Editing a minibinder against a nucleotidyltransferase family protein

The surface that the binder covers is a broad stretch of strands, helices and loops, with many hydrophobic side chains and a scattering of charged ones. It belongs to a nucleotidyltransferase family protein from Lentilactobacillus hilgardii, and the chain shown may be just one domain.

Target sequence: MASVKPSTYKLINDVDVVYFDPQRPRNDDQIIQASLIKRMPDYQWQVKNEAYMHHYDFKDAPKFTSIEDAISHFVETPTCIGAYLKGDDIEIIAPYGLTDLIQLKCQPIPMFQNNKTCLSIYQNRIQRKNWKKRWPNLAIINS

The 77-residue starting binder: MEKIKIPKPLVSTVFLDILKEANEVARKEGVSDVYIIPVTTEGAFYDKKTGKLYLYVKTKNEVRIIAVIDFKKAKLN

This is the structural model for those sequences.
Amino acid sequence: MASVKPSTYKLINDVDVVYFDPQRPRNDDQIIQASLIKRMPDYQWQVKNEAYMHHYDFKDAPKFTSIEDAISHFVETPTCIGAYLKGDDIEIIAPYGLTDLIQLKCQPIPMFQNNKTCLSIYQNRIQRKNWKKRWPNLAIINS
Amino acid sequence: MEKIKIPKPLVSTVFLDILKEANEVARKEGVSDVYIIPVTTEGAFYDKKTGKLYLYVKTKNEVRIIAVIDFKKAKLN
């Protein structure tokens, strides 16, 4: 796909790289991220060890048990999708499947539907991210 | 947990390079496996007529297609 006129498109994608290693210092994220930026500076790399991210939305949440567990706790169904190398192949894990992404549907995962506090976290995130501006055909489910 | 293997011919070389570089850098620091979150990192577009899902990324200069999943040919597992 060819580029569009620069004056109308100032969006820069983050490349979100996640891993899970509770035996590593959190600061390794910055080392890996800095190296990636140096190697491929056209991307806005974001590196996170998900072993330290369980309190992002809930201060009392238990630690994640795996990378799959961490990805399944992202807020919206389309964001709970990870791509990784298995040998020379690319595999996708999708704890909630790909149906919502295919249909351009954004809804909270079940955990964020459980009560008013959880749902408000989802609603605040949707407002903050303003996904409709980037994805005009996205159907956002508020409840 | 659903796992979907993307056949190599359907993967853009750009996404493979991105994922290979992320793994290489991480492994030098002792991290064995990394994952990229396509939706927050890149966009997605589904073409209902062909049954194909396109994952893409925007750089500063262009939009690049990084993976194509053909749901008419895809197998669950």

All structures and outcomes here are computed, with each effect judged by comparing predicted interfaces, and nothing is measured. Each trial edits the binder and is compared with the best design so far, initially the starting one.

1. Are Val57Leu and Val63Met together neutral for predicted binding? Yes, about neutral. In the binder's fourth strand, Val57 lies against the target's Asn13 and Tyr43, and the longer leucine trades Tyr43 for Leu11. Position 63, in the fifth strand, goes from no lasting contact to grazing the target's Val4. These modest hydrophobic changes seem to add little, and neither edit is kept.

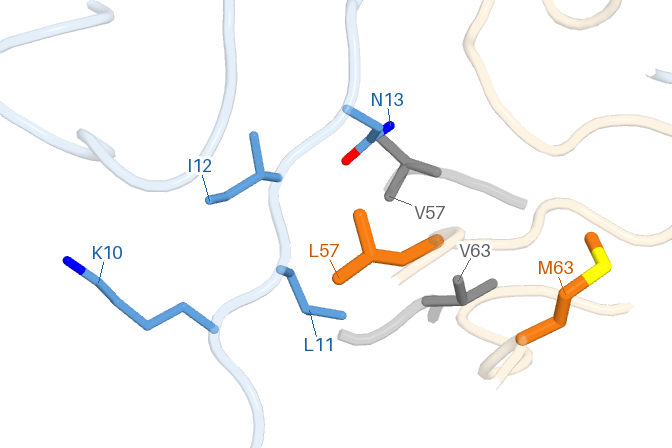
Val57Leu and Val63Met near the target's Leu11 and Asn13, with the old binder laid onto the new pose, old side chains gray, new ones orange and target residues blue. These views use one predicted model apiece and draw its polar contacts as dashes; the text counts only contacts that most of the models share.

2. Would Val31Ala with Glu62Asp tighten or loosen the modelled grip on the target? Neither, likely. Alanine at binder loop position 31 still reaches the target's Tyr19 and Arg24, so valine's extra bulk appears dispensable. Position 62, in the fifth strand, stays clear of the target with either acid. The starting design stands.

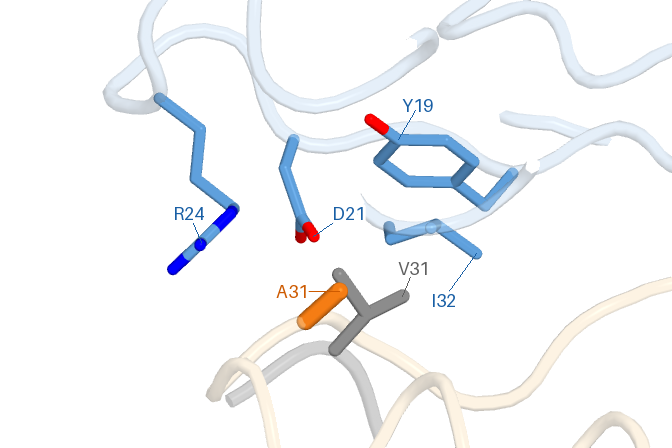
Val31Ala beside the target's Tyr19, Asp21, Arg24 and Ile32.

3. What consequence does Gly30Trp have for predicted binding? It becomes weaker. The backbone of this binder loop glycine hydrogen-bonds to the target's Arg24. With tryptophan the binder cannot be placed reliably, so the cause is uncertain, but the loop may need glycine's small size or unusual backbone freedom. The edit is dropped.

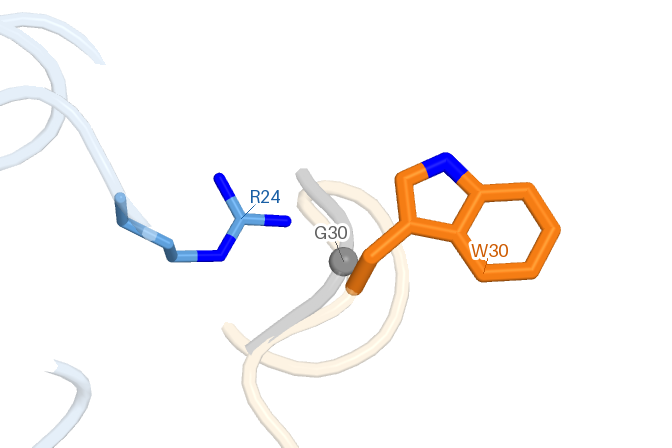
Gly30Trp and the target's Arg24.

4. Is the combination of Glu2Leu, Lys3Arg and Thr41Asp expected to leave binding unchanged? No, it's beneficial. In the binder's first strand, Leu2 keeps the backbone hydrogen bond to the target's Ala94 and adds nonpolar contact with Ala94, Gly97 and Leu98. Arg3 stays against the target's Ile93, and its many-donor tip adds a salt bridge to Glu68 and a hydrogen bond to Tyr84. Loop position 41 leaves the target's Asp14, Val15 and Asp16 for Trp131, perhaps because the new acid is repelled by those aspartates. No one edit can be credited, and all three enter the new best design so far.

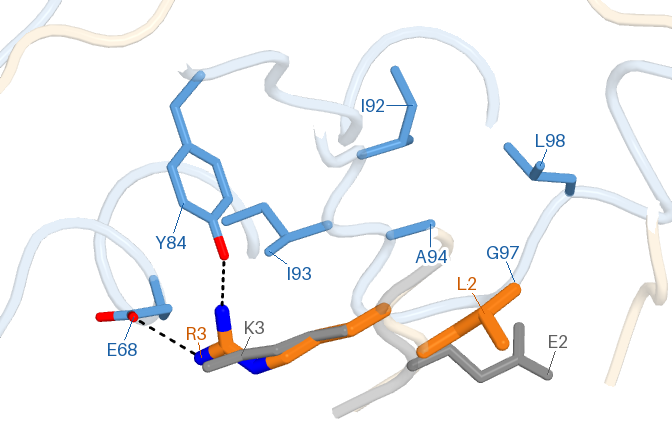
Glu2Leu and Lys3Arg among the target's Glu68, Tyr84, Ile93, Ala94 and Leu98.

5. Would Tyr35Phe with Val39Ser tighten or loosen the predicted grip? Loosen it. In the binder's second strand, Phe35 keeps tyrosine's backbone bond to the target's Val18 and its contacts with Ile67, Ile71, Tyr84 and Ile93, losing only Gly82. In the following loop, Val39 rests on the target's Pro78 and Leu101, whereas the small, polar serine holds on to neither. That lost hydrophobic contact is the likelier cause, and the pair is discarded.

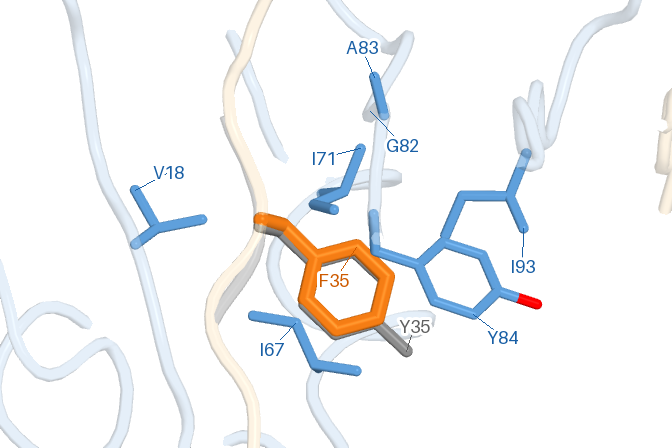
Tyr35Phe among the target's Val18, Ile67, Ile71, Tyr84 and Ile93.

6. What do Ala22Tyr and Thr59Val do to modelled binding? It becomes much weaker. Ala22, on the binder's helix, nestles against the target's Val17 and Leu36, while Thr59 in the fourth strand only skims Leu11, Ile12 and Asp42. The edited binder has no trustworthy placement. A tyrosine ring may not fit where a methyl group sat, though the two effects cannot be separated. Neither edit is kept.

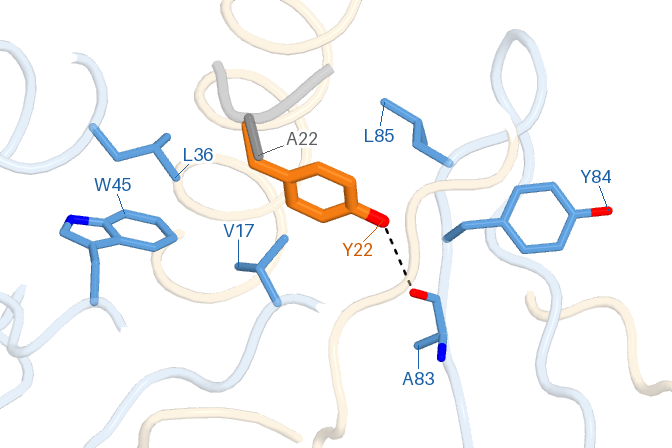
Ala22Tyr near the target's Val17, Leu36 and Trp45.

7. Is Tyr35Phe on its own a neutral change for predicted binding? Yes, neutral. Phenylalanine retains all of tyrosine's contacts, including the backbone bond to the target's Val18, so the ring seems to matter more than the hydroxyl. This also points to Val39Ser as the source of the loss in trial 5. The best design so far keeps its tyrosine.

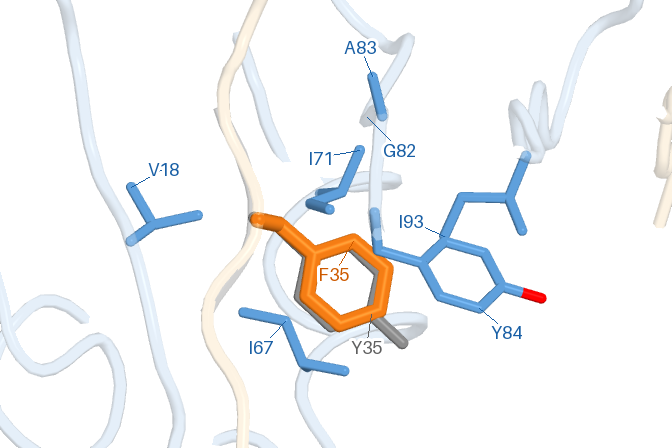
Tyr35Phe with the target's Val18, Ile67, Ile71, Gly82, Tyr84 and Ile93.

8. Would Tyr46Phe with Leu76Gln be expected to tighten or loosen the grip? Probably neither. Either ring at position 46, in the binder's third strand, leans on the target's Ile102, a contact that needs no hydroxyl. Position 76, in the binder's tail, has no stable partner on the target before or after. The edits are set aside.

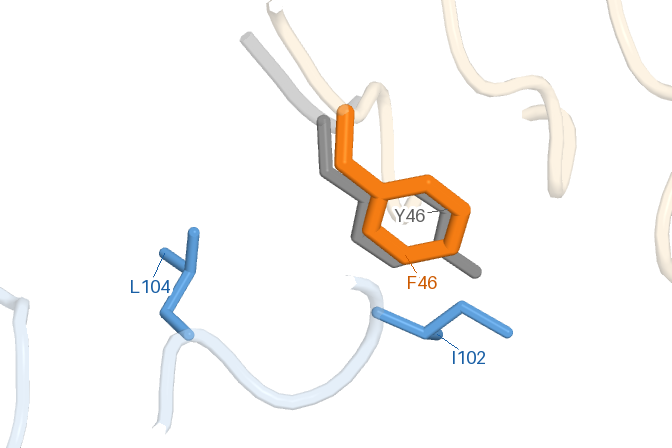
Tyr46Phe beside the target's Ile102 and Leu104.

9. What consequence do Gly30Gln and Tyr35Val have for computed binding? It becomes far weaker. No dependable structure of the complex emerges, so the new contacts are unknown. Glutamine may disturb the binder loop that meets the target's Arg24, and valine is probably too short to span Ile67, Ile71, Tyr84 and Ile93 as a ring does. Either or both could be responsible, and both are dropped.

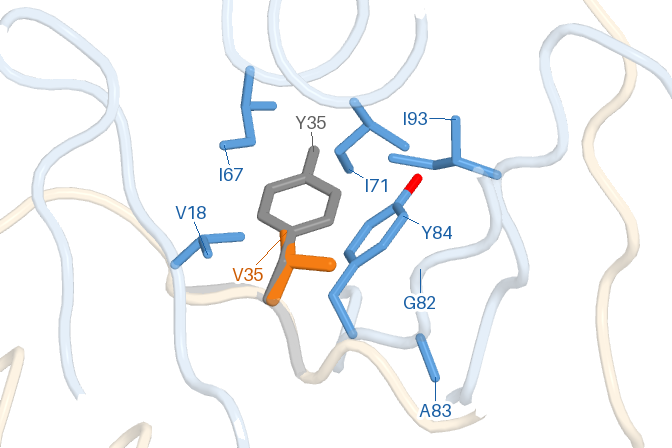
Tyr35Val amid the target's Ile67, Ile71, Tyr84 and Ile93.

10. Are Ile36Val and Ala44Leu neutral as far as predicted binding goes? Yes, roughly. In the binder's second strand, the shorter Val36 keeps the backbone bond to the target's Ala83 but no longer reaches Val15. In the third strand, Leu44 sits against the target's Leu101, Leu104 and Trp135, where alanine only brushes Leu101 and Trp135. Gain and loss may cancel, and the pair is not kept.

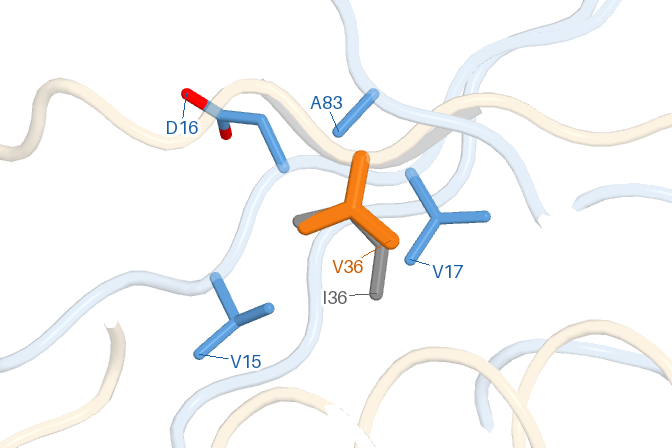
Ile36Val next to the target's Val15, Asp16, Val17 and Ala83.

11. Would Leu2Gln tighten or loosen the modelled hold? Neither, likely. Glutamine gives up leucine's nonpolar contacts with the target's Ala94, Gly97 and Leu98 but preserves the backbone bond to Ala94. The side chain here thus seems to count for little, which suggests that the gain in trial 4 owes more to the other edits. Leu2 stays.

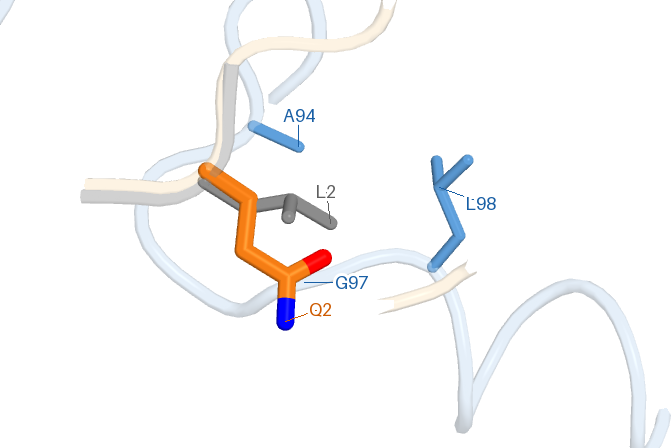
Leu2Gln by the target's Ala94, Gly97 and Leu98.

12. How do Leu16Ala and Glu24Leu affect predicted binding? It is essentially unchanged. Both lie on the binder's helix. Alanine keeps only a trace of Leu16's contact with the target's Ile90, and uncharged Leu24 forfeits the salt bridge to the target's Arg39. Neither interaction appears essential, perhaps because other binder residues also meet these two partners. The edits are not carried forward.

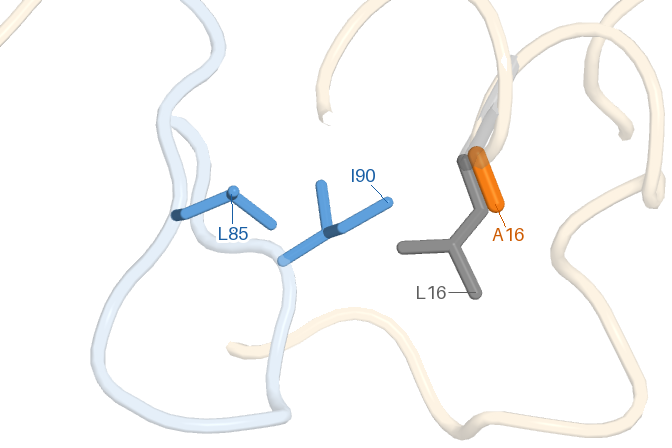
Leu16Ala near the target's Leu85 and Ile90.

13. Is Leu55Gln a neutral change for modelled binding? No, it's highly beneficial. Leu55, in the binder's fourth strand, has no lasting target contact, and glutamine merely grazes the target's Asp14. Elsewhere the binder's Asp41 gains a salt bridge to the target's Arg125 and the binder's Lys8 a backbone hydrogen bond to Asp89, while a few other contacts vanish. A polar amide may suit the acidic neighborhood better than leucine, but the contacts do not explain so large a gain. This becomes the best design so far.

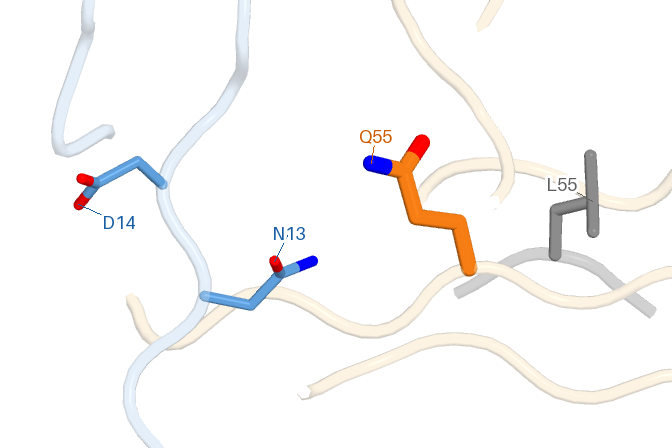
Leu55Gln beside the target's Asn13 and Asp14.

14. Would Gly30Tyr with Asp47Gln tighten or loosen the predicted grip? Loosen it greatly. Gly30 by now only skims the target's Arg24, and Tyr30 actually makes a backbone bond to it. Position 47, in the third strand, stays off the target either way. The binder's Leu19 loses the target's Leu85, and its Glu24 loses the salt bridge to Arg39, but the size of the drop is hard to explain from contacts. Since trials 3 and 9 also replace Gly30 and suffer, that edit is the main suspect. Both are discarded.

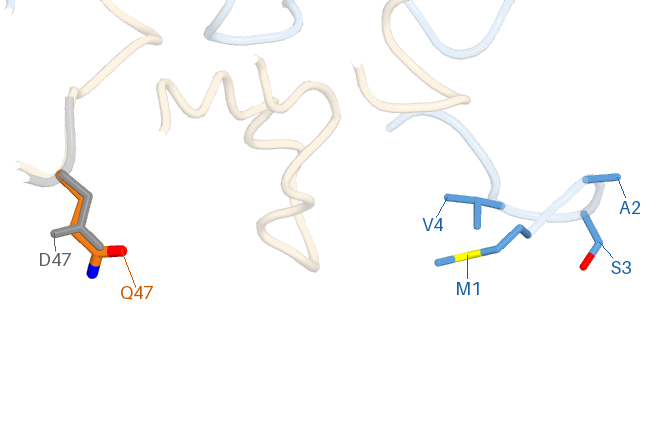
Asp47Gln with the target's Met1, Ala2, Ser3 and Val4.

15. What consequence do Ile4Leu, Ala44Val and Val57Arg have for predicted binding? It becomes weaker. Leu4, in the first strand, keeps the backbone bond to the target's Ile92, and Val44 firms up a faint contact with Trp135. Arg57 retains the target's Asn13 but loses Tyr43, as leucine does in trial 1 without apparent cost. The binder's Asp41 loses its bonds to the target's Arg125 and Trp131, and both Asp41 and its neighbor Glu42 end up near the target's Asp14. Repulsion between these acids may contribute, but no edit can be singled out, and none is kept.

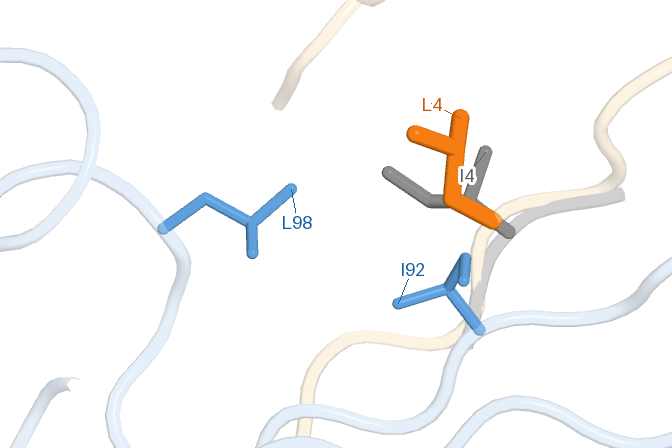
Ile4Leu near the target's Ile92 and Leu98.

16. Are Ile4Met and Glu24Pro predicted to be neutral together? No, they're detrimental. Met4 keeps the backbone bond to the target's Ile92 and adds side-chain contact with it. Pro24 loses all contact with the target's Arg39, salt bridge included. Trial 12 tolerates losing that bridge, so a likelier cause is proline distorting the binder's helix, although Met4 cannot be cleared. The pair is dropped.

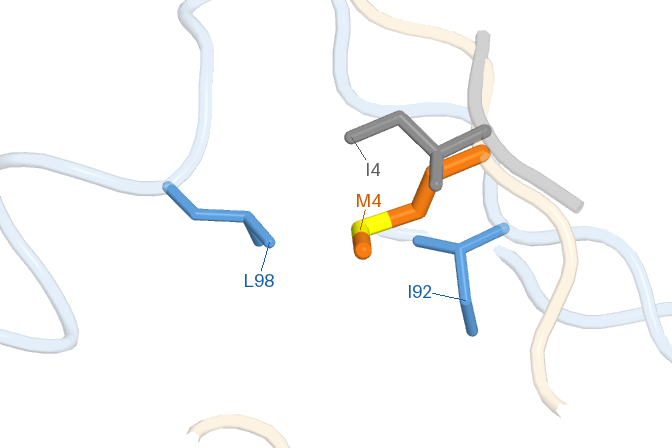
Ile4Met alongside the target's Ile92 and Leu98.

17. Would Pro38Ala, Tyr56Phe and Ile66Thr tighten or loosen the computed grip? Loosen it greatly. Loop residue Pro38 covers the target's Ile81, Gly82 and Ala83. Tyr56, in the fourth strand, touches the target's Pro6 and makes a backbone bond to Asn13, while Ile66, in the fifth, brushes Val15 and Tyr43. The edited binder's position is too uncertain to interpret. Less hydrophobic bulk at 38 or 66 could hurt the interface or the binder's own fold. None of the edits is kept.

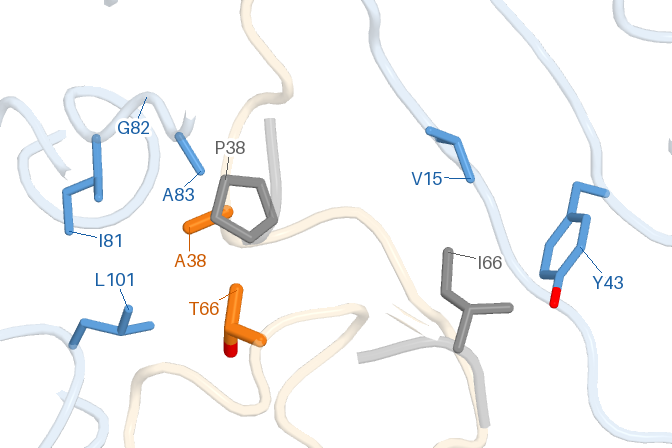
Pro38Ala and Ile66Thr with the target's Val15, Tyr43, Ile81, Gly82 and Ala83.

18. What consequence do Tyr35Phe and Pro38Leu have for predicted binding? It becomes stronger. Phe35 keeps the backbone bond to the target's Val18 and contact with Ile67, Tyr84 and Ile93, and both edited positions let go of Gly82 and Ala83. Leu38 stays against the target's Ile81 and adds a backbone hydrogen bond to it, plausibly using the amide hydrogen that proline lacks. Next door, the binder's Val39 gains the target's Trp131 and Trp135. Tyr35Phe alone is neutral on an earlier design, so Pro38Leu probably drives the gain. Both edits are kept.

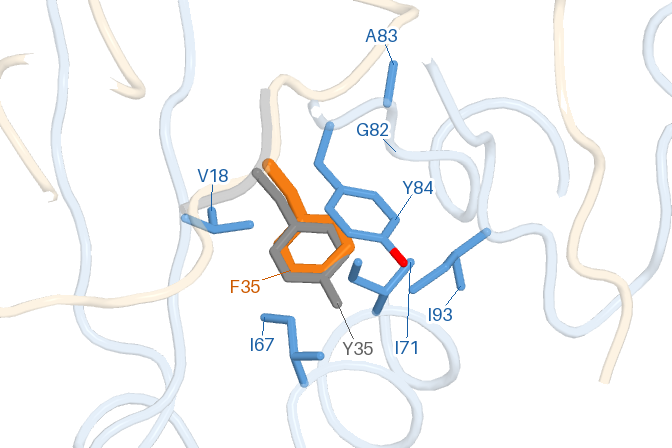
Tyr35Phe surrounded by the target's Val18, Ile67, Tyr84 and Ile93.

The design from trial 18 is the best overall, carrying Glu2Leu, Lys3Arg, Tyr35Phe, Pro38Leu, Thr41Asp and Leu55Gln. Its interface is modelled with confidence, and it is predicted to bind far better than the starting design.

Final sequence: MLRIKIPKPLVSTVFLDILKEANEVARKEGVSDVFIILVTDEGAFYDKKTGKLYQYVKTKNEVRIIAVIDFKKAKLN

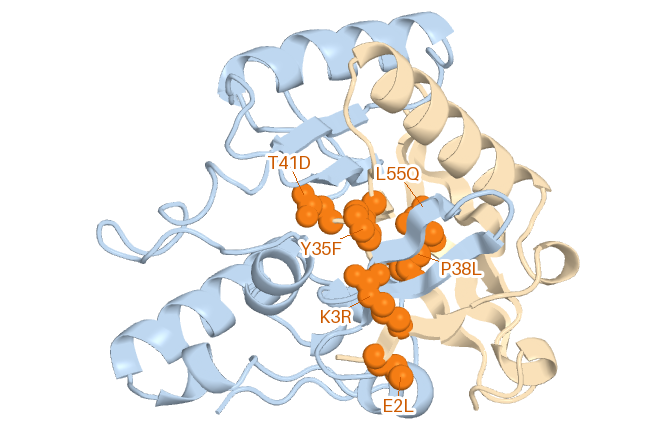
The whole final complex, with the target pale blue, the binder pale orange and the side chains that differ from the start as orange spheres.

The predictions favor a binder that pairs its backbone with the target's and covers the hydrophobic surface alongside. Binder positions 2, 4 and 6 bond to the target's Ala94, Ile92 and Ile90, and positions 35 to 38 bond to Val18, Ala83, Asp16 and Ile81. The favored side chains there are an aromatic ring at 35, with or without a hydroxyl, and hydrophobic residues from 36 to 39, including leucine in place of proline at 38 and valine at 39 facing the target's Pro78, Trp131 and Trp135. On the binder's helix, Phe15, Ile18, Leu19 and Val25 supply further nonpolar contact.

Among polar residues, the predictions favor glutamine over leucine at binder position 55 and, less certainly, arginine at 3 near the target's Glu68. Binder positions 2, 16, 31 and 46 appear forgiving of the changes tried. The changes to avoid, mostly inferred from combined edits, are replacing Gly30, putting a bulky residue at 22, shrinking the ring at 35, making 39 small and polar, and placing proline within the helix.